The target is a plasmid stabilization protein from Coriobacteriales, possibly a single domain of it, and the binder is an antibody Fv.

Target sequence: MAYAVELTEYAESFLLDNVTSERVLERIERSVEMLAEYPEAGPSYNPDYAAARPPFPCRYLPLSDTPFTLYYLTDDEAQLVTVFDIEWTAGDPRARFTFV

Starting Fv: VH: QVQLKQSGPGLVQPSQSLSITCTVSGFPLNRSGVHWVRQSPGKGLEWLGVINSRNKESYNTPFTSRLSINKDNSKSQVFFKMNSLQSNDTAIYYCARAVTFSKGLFDYWGQGTLVTVSA VL: DILLTQSPVILSVSPGERVSFSCRASQSVSKRLHWYQQRTNGSPRLLIKYAFFSLSGIPSRFSGSGSGTDFTLSINSVESEDIADYYCQQVQSSSPTFGAGTKLELK

The predicted pose of the binder on its target:
Amino acid sequence: MAYAVELTEYAESFLLDNVTSERVLERIERSVEMLAEYPEAGPSYNPDYAAARPPFPCRYLPLSDTPFTLYYLTDDEAQLVTVFDIEWTAGDPRARFTFV
Amino acid sequence: QVQLKQSGPGLVQPSQSLSITCTVSGFPLNRSGVHWVRQSPGKGLEWLGVINSRNKESYNTPFTSRLSINKDNSKSQVFFKMNSLQSNDTAIYYCARAVTFSKGLFDYWGQGTLVTVSA
Amino acid sequence: DILLTQSPVILSVSPGERVSFSCRASQSVSKRLHWYQQRTNGSPRLLIKYAFFSLSGIPSRFSGSGSGTDFTLSINSVESEDIADYYCQQVQSSSPTFGAGTKLELK
């Protein structure tokens, strides 16, 4: 059963500030839509990763043909995927989750 | 492909109700919001409201008392109802799909329904 | 509501000329501004999303620029099929708003 998908304002702002290629934007859009069908496609983020602990349990999806990784939540009761952060895959882990 | 098809044009008497059905194909209604926009000579393009992928409605403030938007996901249909029409409600009414994660980026539009409210 | 002011109201140009459409917002919309084309008797057609990004299938002669309050849509060599009305739309606020449009016509 397909989930609804949304981006937080923070994640959307990251896209607008950092994505300059139509190809990369389209790839991110398709990946977000794919999460509607496969909300568990990204692995669970290690909650004990000391360099960048998430504020809540989450999943991530590296987009290998782009420089970016999606960070998202699933809510099975609401049937909702929320992409709450997007970051540079090769970036400093301490930049993750700074919106909280 | 993605299509939105609207029920035909209407002639409406003052103070009566308008109903338009938007039938969608090529996408499920639980993944995308469907918005309503009208176009009139006096006010141009004017956003009216939305029913989002999670069945939540939001309306532009001037219309909150007289507009309702509902849908049936299994029939791929969105239902627009506006009450108490007056002559300045004469317009072309569109349904439009929002891109999945955008608040109001409309990538596909219906053909429009001309609604004329008699003087 | 965020007011979008488009200018000029009408652009009259010869085929092959460069033309620019202006959209100014009453407050910052960042890059949350989109451009639509509407031909006579047609529905609006999304051309440019987020100020810069052309949709697939949009001719390369169309480009967008701007951020904050001042935005431009450009056609670098106008063709007869480009005769239409052009609208900007902001989605920064919860109630999207549109400009009044600019009509492109050929001399």

The site runs from the target's N-terminal residues, Met1 to Tyr3, along a strand from Ala4 to Leu7, with Leu80 contributed by another stretch of strand. It continues over helical surface carrying Glu9, Glu12, Ser13, Leu16 and Asp17, a loop from Val19 to Ser21, and further helical surface carrying Glu22, Leu25, Glu29, Val32 and Glu33.

All structures and outcomes here are computed predictions, and none has been tested at the bench. Binder residues are marked VH or VL, and unmarked residues belong to the target. Numbering is sequential along each chain and follows no antibody scheme. Each design is built on the best one so far, called the current lead, and compared with it. The first lead is the starting Fv, which has no reliable pose on the target.

## Design 1: VL K49V/S56G

VL Lys49 is in the framework just before CDR-L2, and VL Ser56 is in that loop. Neither can be assigned a contact. Given K49V/S56G, the Fv is predicted to bind worse than the current lead.

The variant also lacks a dependable pose, so there are no contacts to explain the decline. Both changes are dropped.

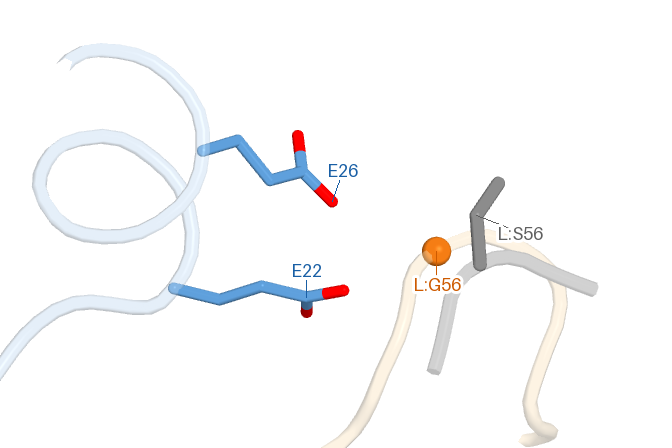
VL S56G near target Glu22 and Glu26, with the old side chain in gray, the new one in orange and target residues in blue. These views use one predicted model apiece and draw its polar contacts as dashes; some don't hold up in repeat predictions, and the text doesn't count them.

## Design 2: VH S53G, VL F52D

VH Ser53 in CDR-H2 becomes glycine, and VL Phe52 in CDR-L2 becomes aspartate. Neither original residue has a known partner. One would expect this variant to bind about as tightly as the current lead.

Its placement remains uncertain. Trading an aromatic ring for a charge is a substantial chemical change, but without a pose it says little about the site. The lead stays as it is.

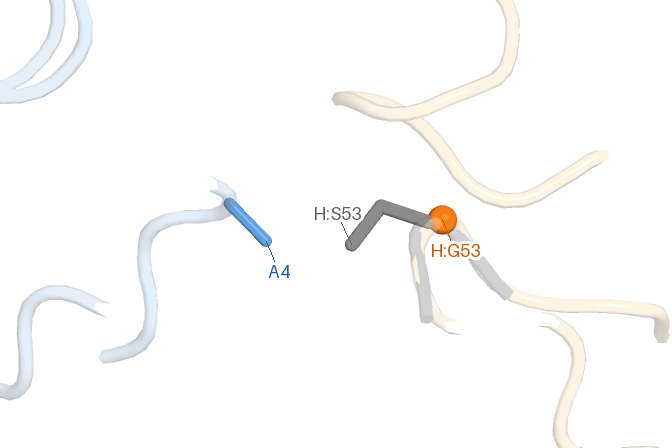
VH S53G near target Ala4.

## Design 3: VH N30R, VL Y50F

VH Asn30 in CDR-H1 gives way to a long, positive arginine, while VL Tyr50 in CDR-L2 loses its hydroxyl. The contacts of both are still undefined. The computed outcome is a binder likely looser than the current lead.

Again no trustworthy pose emerges, and the loss cannot be traced to either position. Neither change is kept.

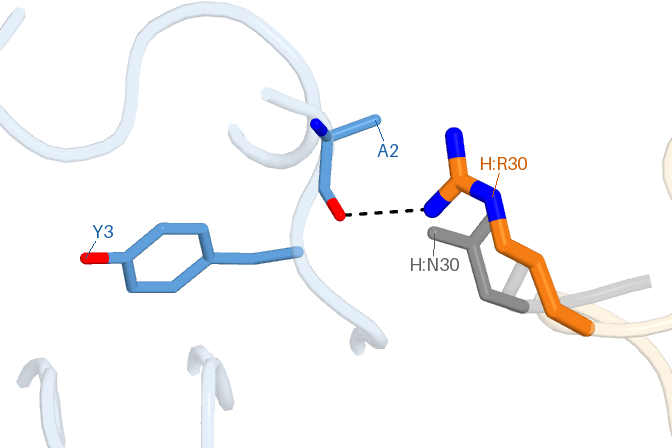
VH N30R near target Ala2 and Tyr3.

## Design 4: VH S102Y

VH Ser102 is a small polar residue in CDR-H3 with no assignable contact. With S102Y introduced, the predicted verdict for binding is a large improvement.

The complex now has a credible pose. VH Tyr102 lies against Leu7 and Glu29 and forms a hydrogen bond to Glu29. Tyrosine plausibly suits this spot because its ring can cover nonpolar surface that serine cannot reach, while its hydroxyl can pair with a carboxylate. As the only change, it accounts for the gain, and this design becomes the current lead.

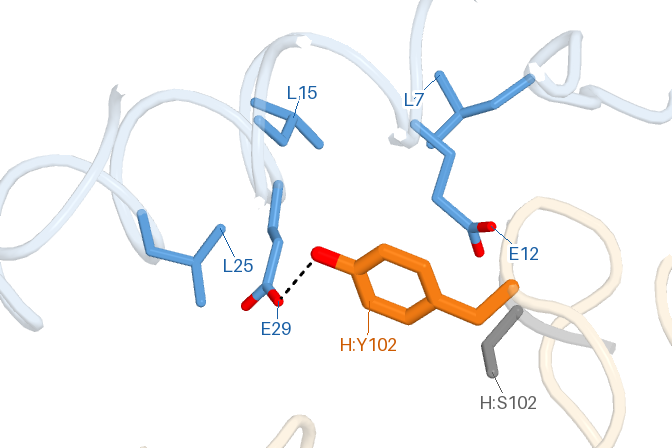
VH S102Y among target Leu7, Glu12, Leu15, Leu25 and Glu29.

## Design 5: VH Y102S, VL Y50D

VH Tyr102, which contacts Leu7 and Glu29, returns to serine. VL Tyr50, which hydrogen bonds to Glu12 and rests against Glu12 and Leu16, becomes aspartate. With these two changes, the Fv is predicted to bind far worse than the current lead.

The pose is no longer reliable. Undoing the previous change could be enough to explain this. An aspartate near Glu12 may add charge repulsion, but its share cannot be separated. The lead keeps both tyrosines.

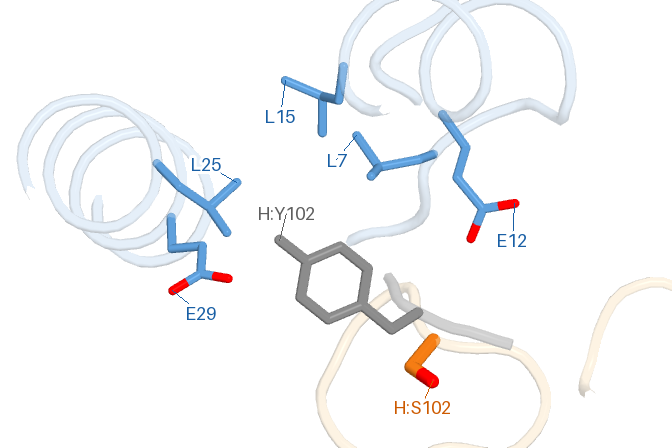
VH Y102S laid onto the earlier design's pose, with target Leu7, Glu12, Leu15, Leu25 and Glu29.

## Design 6: VH Y102R, VL S54N

Arginine replaces VH Tyr102 at Leu7 and Glu29. Asparagine replaces VL Ser54 in CDR-L2, whose backbone hydrogen bonds to Glu22. One would expect the variant to bind far more weakly than the current lead.

No convincing pose survives. Arginine could in principle pair with Glu29, so the result suggests that a flexible positive chain is a poor substitute for the flat ring, although VL S54N may also contribute. Both changes are discarded.

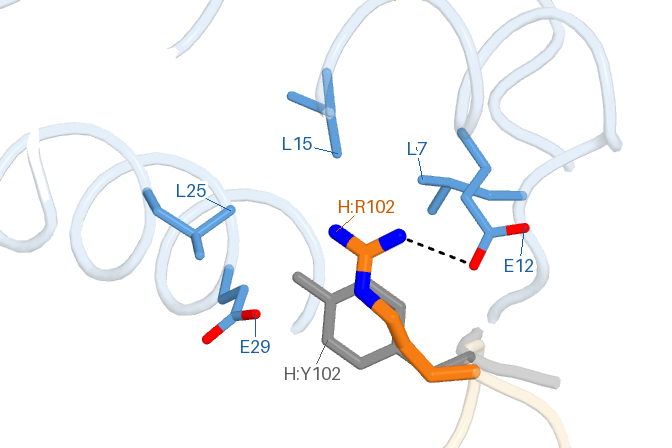
VH Y102R among target Leu7, Glu12, Leu15, Leu25 and Glu29.

## Design 7: VH Y102N, VL Y50F

VH Tyr102, the partner of Leu7 and Glu29, becomes asparagine. VL Tyr50, the partner of Glu12 and Leu16, becomes phenylalanine. The prediction is a binder much looser than the current lead.

The Fv again has no settled placement. Asparagine can hydrogen bond but offers little nonpolar surface, and phenylalanine lacks a hydroxyl to offer Glu12. Either could matter, though every replacement of VH Tyr102 so far has come with loss of the pose. The lead is unchanged.

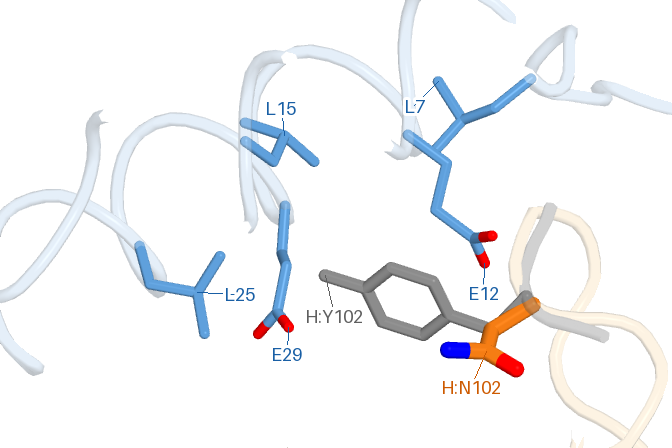
VH Y102N laid onto the earlier design's pose, with target Leu7, Glu12, Leu15, Leu25 and Glu29.

## Design 8: VH R31N, VL F53M

VH Arg31 in CDR-H1 touches Ala2 and makes a salt bridge with Glu37. VL Phe53 in CDR-L2 spreads over Thr20, Glu22 and Leu25. If both changes are introduced, the modelled verdict for binding is severe impairment.

VH Asn31 only grazes Ala2, Tyr3 and Ala4, and the salt bridge is gone. VL Met53 holds on to Leu25 alone, probably because a narrow chain covers less surface than a ring. Contact thins in two places at once, so neither change can take the blame alone. Neither is carried forward.

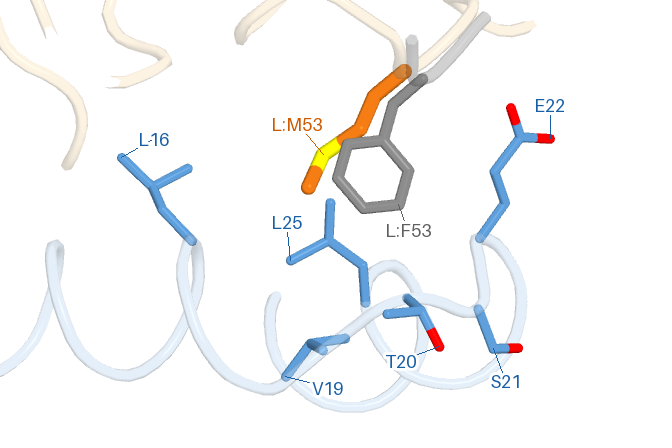
VL F53M beside target Leu16, Val19, Thr20, Ser21, Glu22 and Leu25.

## Design 9: VH R31T/F101Y

VH Arg31, in contact with Ala2 and Glu37, becomes threonine. VH Phe101 in CDR-H3, which sits against Glu6, Leu7, Glu29, Val32 and Glu33, gains a hydroxyl. Given R31T/F101Y, the Fv is predicted to bind better than the current lead.

VH Thr31 keeps the Ala2 contact without the salt bridge. VH Tyr101 nestles against Val5, Leu7, Glu29, Val32 and Glu33 and adds a hydrogen bond to Glu33. That bond is a plausible source of the gain, but the changes are not tested separately. The Glu37 bridge appears dispensable here, which suggests that design 8 suffers more from its lost packing. This design becomes the current lead.

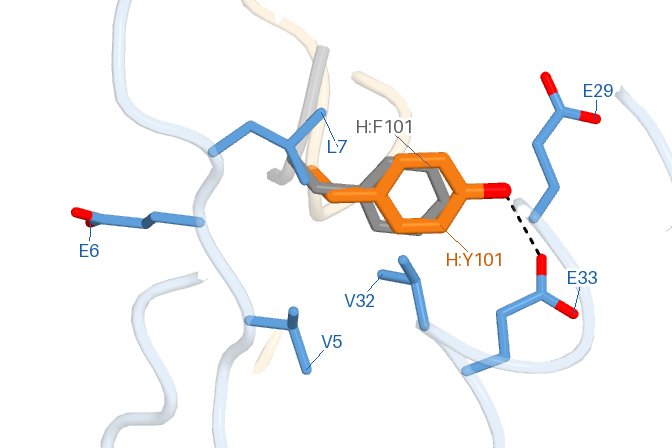
VH F101Y among target Val5, Glu6, Leu7, Glu29, Val32 and Glu33.

## Design 10: VH G33D/V99R

VH Gly33 in CDR-H1 becomes aspartate, and VH Val99 in CDR-H3 becomes arginine. Neither original residue makes a steady contact with the target. One would expect the G33D/V99R variant to bind more tightly than the current lead.

VH Arg99 forms a salt bridge with Glu33, while VH Asp33 has no consistent target partner. Hydrogen bonds to the target's backbone also appear, from VH Asn30 to Ala2 and from VH Thr100 and the backbone of VH Tyr101 to Val5. VH Tyr101 gives up its packing against Glu29.

The added charge pair and a closer fit along the strand probably outweigh that loss, though an indirect role for VH Asp33 cannot be excluded. Both changes pass into the new lead.

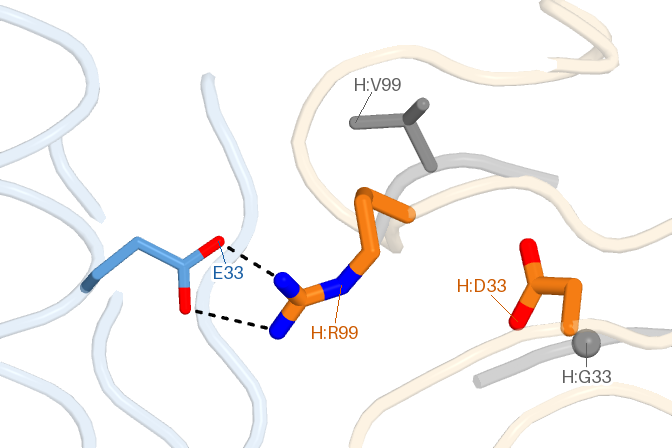
VH V99R and VH G33D, with target Glu33.

## Design 11: VL K49H/S54H

VL Lys49 makes a salt bridge with Glu29, and the backbone of VL Ser54 hydrogen bonds to Glu22. Both become histidine. The computed outcome is a binder likely far looser than the current lead.

VL His49 merely brushes Leu25 and Glu29. VL His54 keeps the backbone bond and adds packing and another hydrogen bond with Glu22. Histidine is shorter than lysine and mostly uncharged at neutral pH, so the missing Glu29 bridge is the likelier cause. The extra contacts at Glu22 do not rescue the pair, and both changes are dropped.

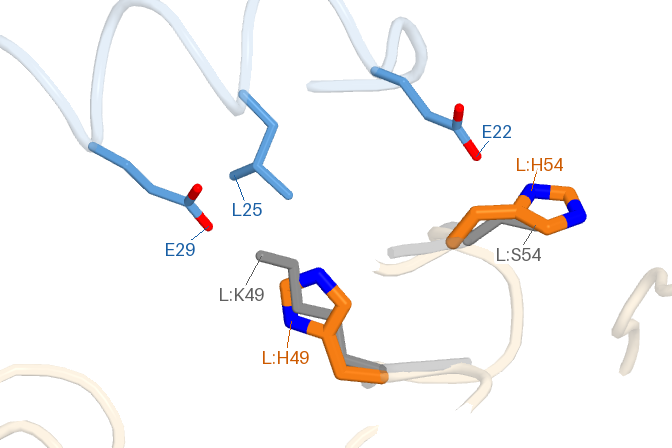
VL S54H and VL K49H, with target Glu22, Leu25 and Glu29.

## Design 12: VH E57T

VH Glu57 in CDR-H2 has no steady contact with the target. If E57T is introduced, the predicted verdict for binding is essentially no change.

VH Thr57 makes no steady contact either. Removing a negative charge might seem useful against an acidic site, but this one is probably too distant to matter. The lead retains its glutamate.

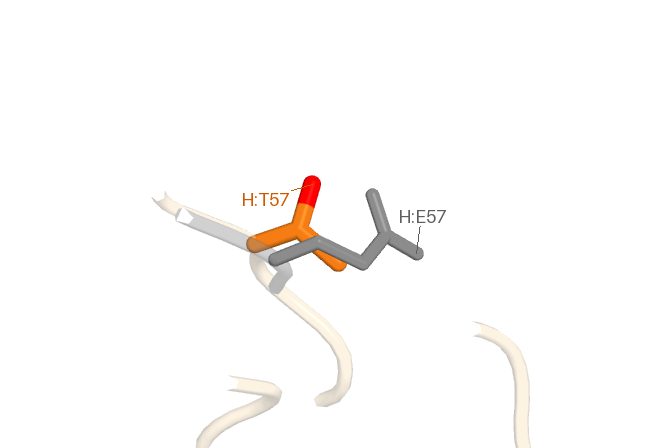
VH E57T, with no target residue close enough to be drawn.

## Design 13: VL R32L/K49R

VL Arg32 in CDR-L1 makes a salt bridge with Glu12, hydrogen bonds to Ser13 and leans on Leu16. VL Lys49 pairs with Glu29. With R32L/K49R, the Fv is predicted to bind worse than the current lead.

VL Leu32 preserves only the Leu16 contact, whereas VL Arg49 maintains the Glu29 bridge. Elsewhere, VL Tyr50 loses its hydrogen bond to Glu12 and VH Lys103 loses its salt bridge with Glu6, while VL Ser54 gains a hydrogen bond to Glu22. Leucine's inability to make arginine's polar contacts is the simplest explanation, but the bulkier VL Arg49 may also shift the fit. Neither change is kept.

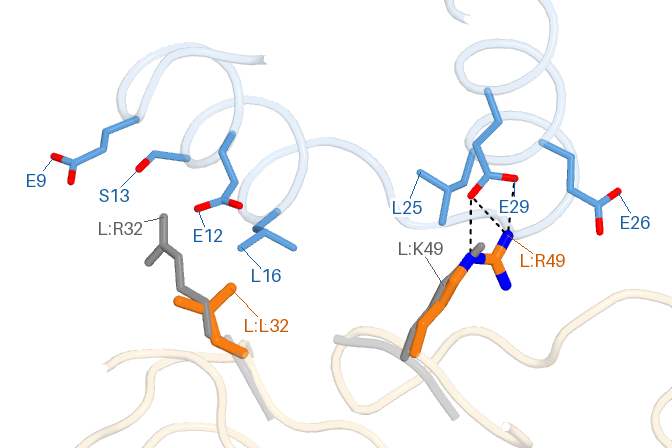
VL R32L and VL K49R, with target Glu9, Glu12, Ser13, Leu16, Leu25, Glu26 and Glu29.

## Design 14: VH R54N/K56E

Both positions lie in CDR-H2. VH Arg54 makes a salt bridge with Glu6, and VH Lys56 has no steady partner. One would expect the R54N/K56E variant to bind about as tightly as the current lead.

Neither new residue holds a contact with the target. Losing a salt bridge and reversing a nearby charge have little net effect, perhaps because this loop lies at the interface's edge, where water screens charges. The lead stands.

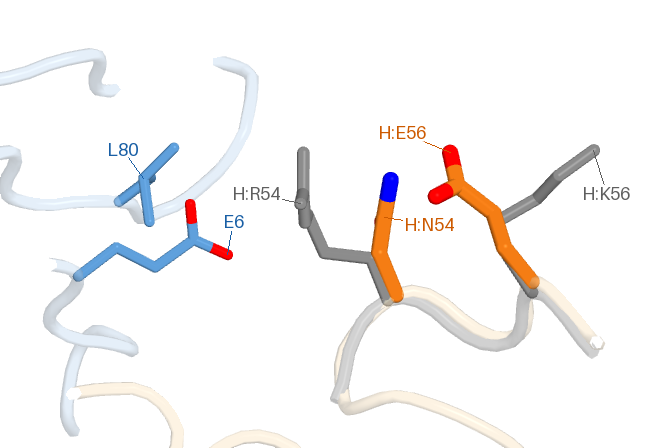
VH R54N and VH K56E, with target Glu6 and Leu80.

## Design 15: VH R54Y

Tyrosine replaces VH Arg54, the salt bridge partner of Glu6, with no accompanying change. The prediction is a binder roughly on par with the current lead.

VH Tyr54 makes only a glancing contact with Glu6. Together with design 14, this suggests that the bridge adds little, possibly because VH Lys103 also pairs with Glu6 in the lead. The change is not adopted.

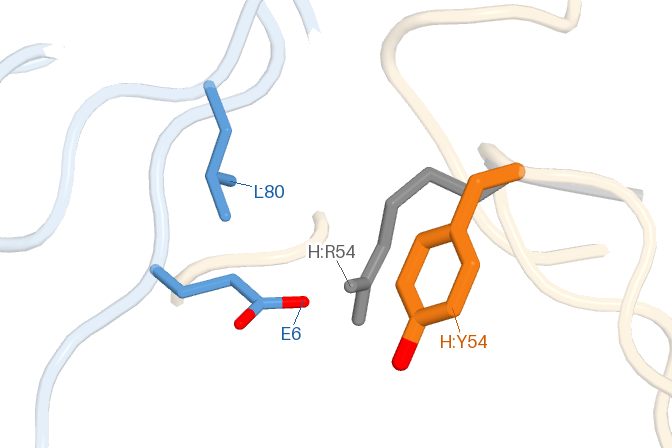
VH R54Y, with target Glu6 and Leu80.

## The final design

The best overall is design 10, which carries VH R31T/G33D/V99R/F101Y/S102Y and the original VL. It has a confidently modelled interface and is predicted to bind far better than the starting Fv.

Final Fv: VH: QVQLKQSGPGLVQPSQSLSITCTVSGFPLNTSDVHWVRQSPGKGLEWLGVINSRNKESYNTPFTSRLSINKDNSKSQVFFKMNSLQSNDTAIYYCARARTYYKGLFDYWGQGTLVTVSA VL: DILLTQSPVILSVSPGERVSFSCRASQSVSKRLHWYQQRTNGSPRLLIKYAFFSLSGIPSRFSGSGSGTDFTLSINSVESEDIADYYCQQVQSSSPTFGAGTKLELK

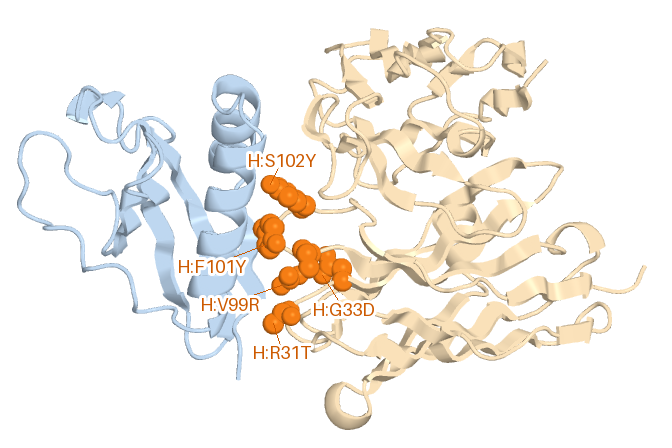
The final complex, with the target in pale blue, the binder in pale orange and the side chains that differ from the start as orange spheres.

## What the target wants

The predictions favor aromatic rings over the site's nonpolar patches, with hydroxyls and positive charges placed to meet its glutamates. CDR-H3 is central. VH Tyr102, the only change shown by itself to give a large predicted gain, packs against Glu29 and hydrogen bonds to it. VH Tyr101 covers Val5, Val32 and Glu33 and hydrogen bonds to Glu33, which also pairs with VH Arg99. VH Thr100 and VH Tyr101 bond to the backbone of Val5, VH Lys103 meets Glu6, and VH Asn30 and VH Thr31 hold Ala2.

On VL, the predictions favor keeping a long positive side chain at position 49 for Glu29, arginine at 32 for Glu12 and Ser13, tyrosine at 50 for Glu12 and Leu16, and phenylalanine at 53 over Val19, Glu22 and Leu25. VL Lys31 at Leu16 and the backbone of VL Ser54 at Glu22 complete this side. These preferences are less certain, since they rest on paired changes or on modelled contacts alone.

The predictions argue against replacing VH Tyr102 with serine, asparagine or arginine, giving up the ring at VL 53, or removing the positive charge at VL 32 or 49. Charge appears to help only where it is well placed, as the changes tried at VH 54, 56 and 57 leave predicted binding about the same.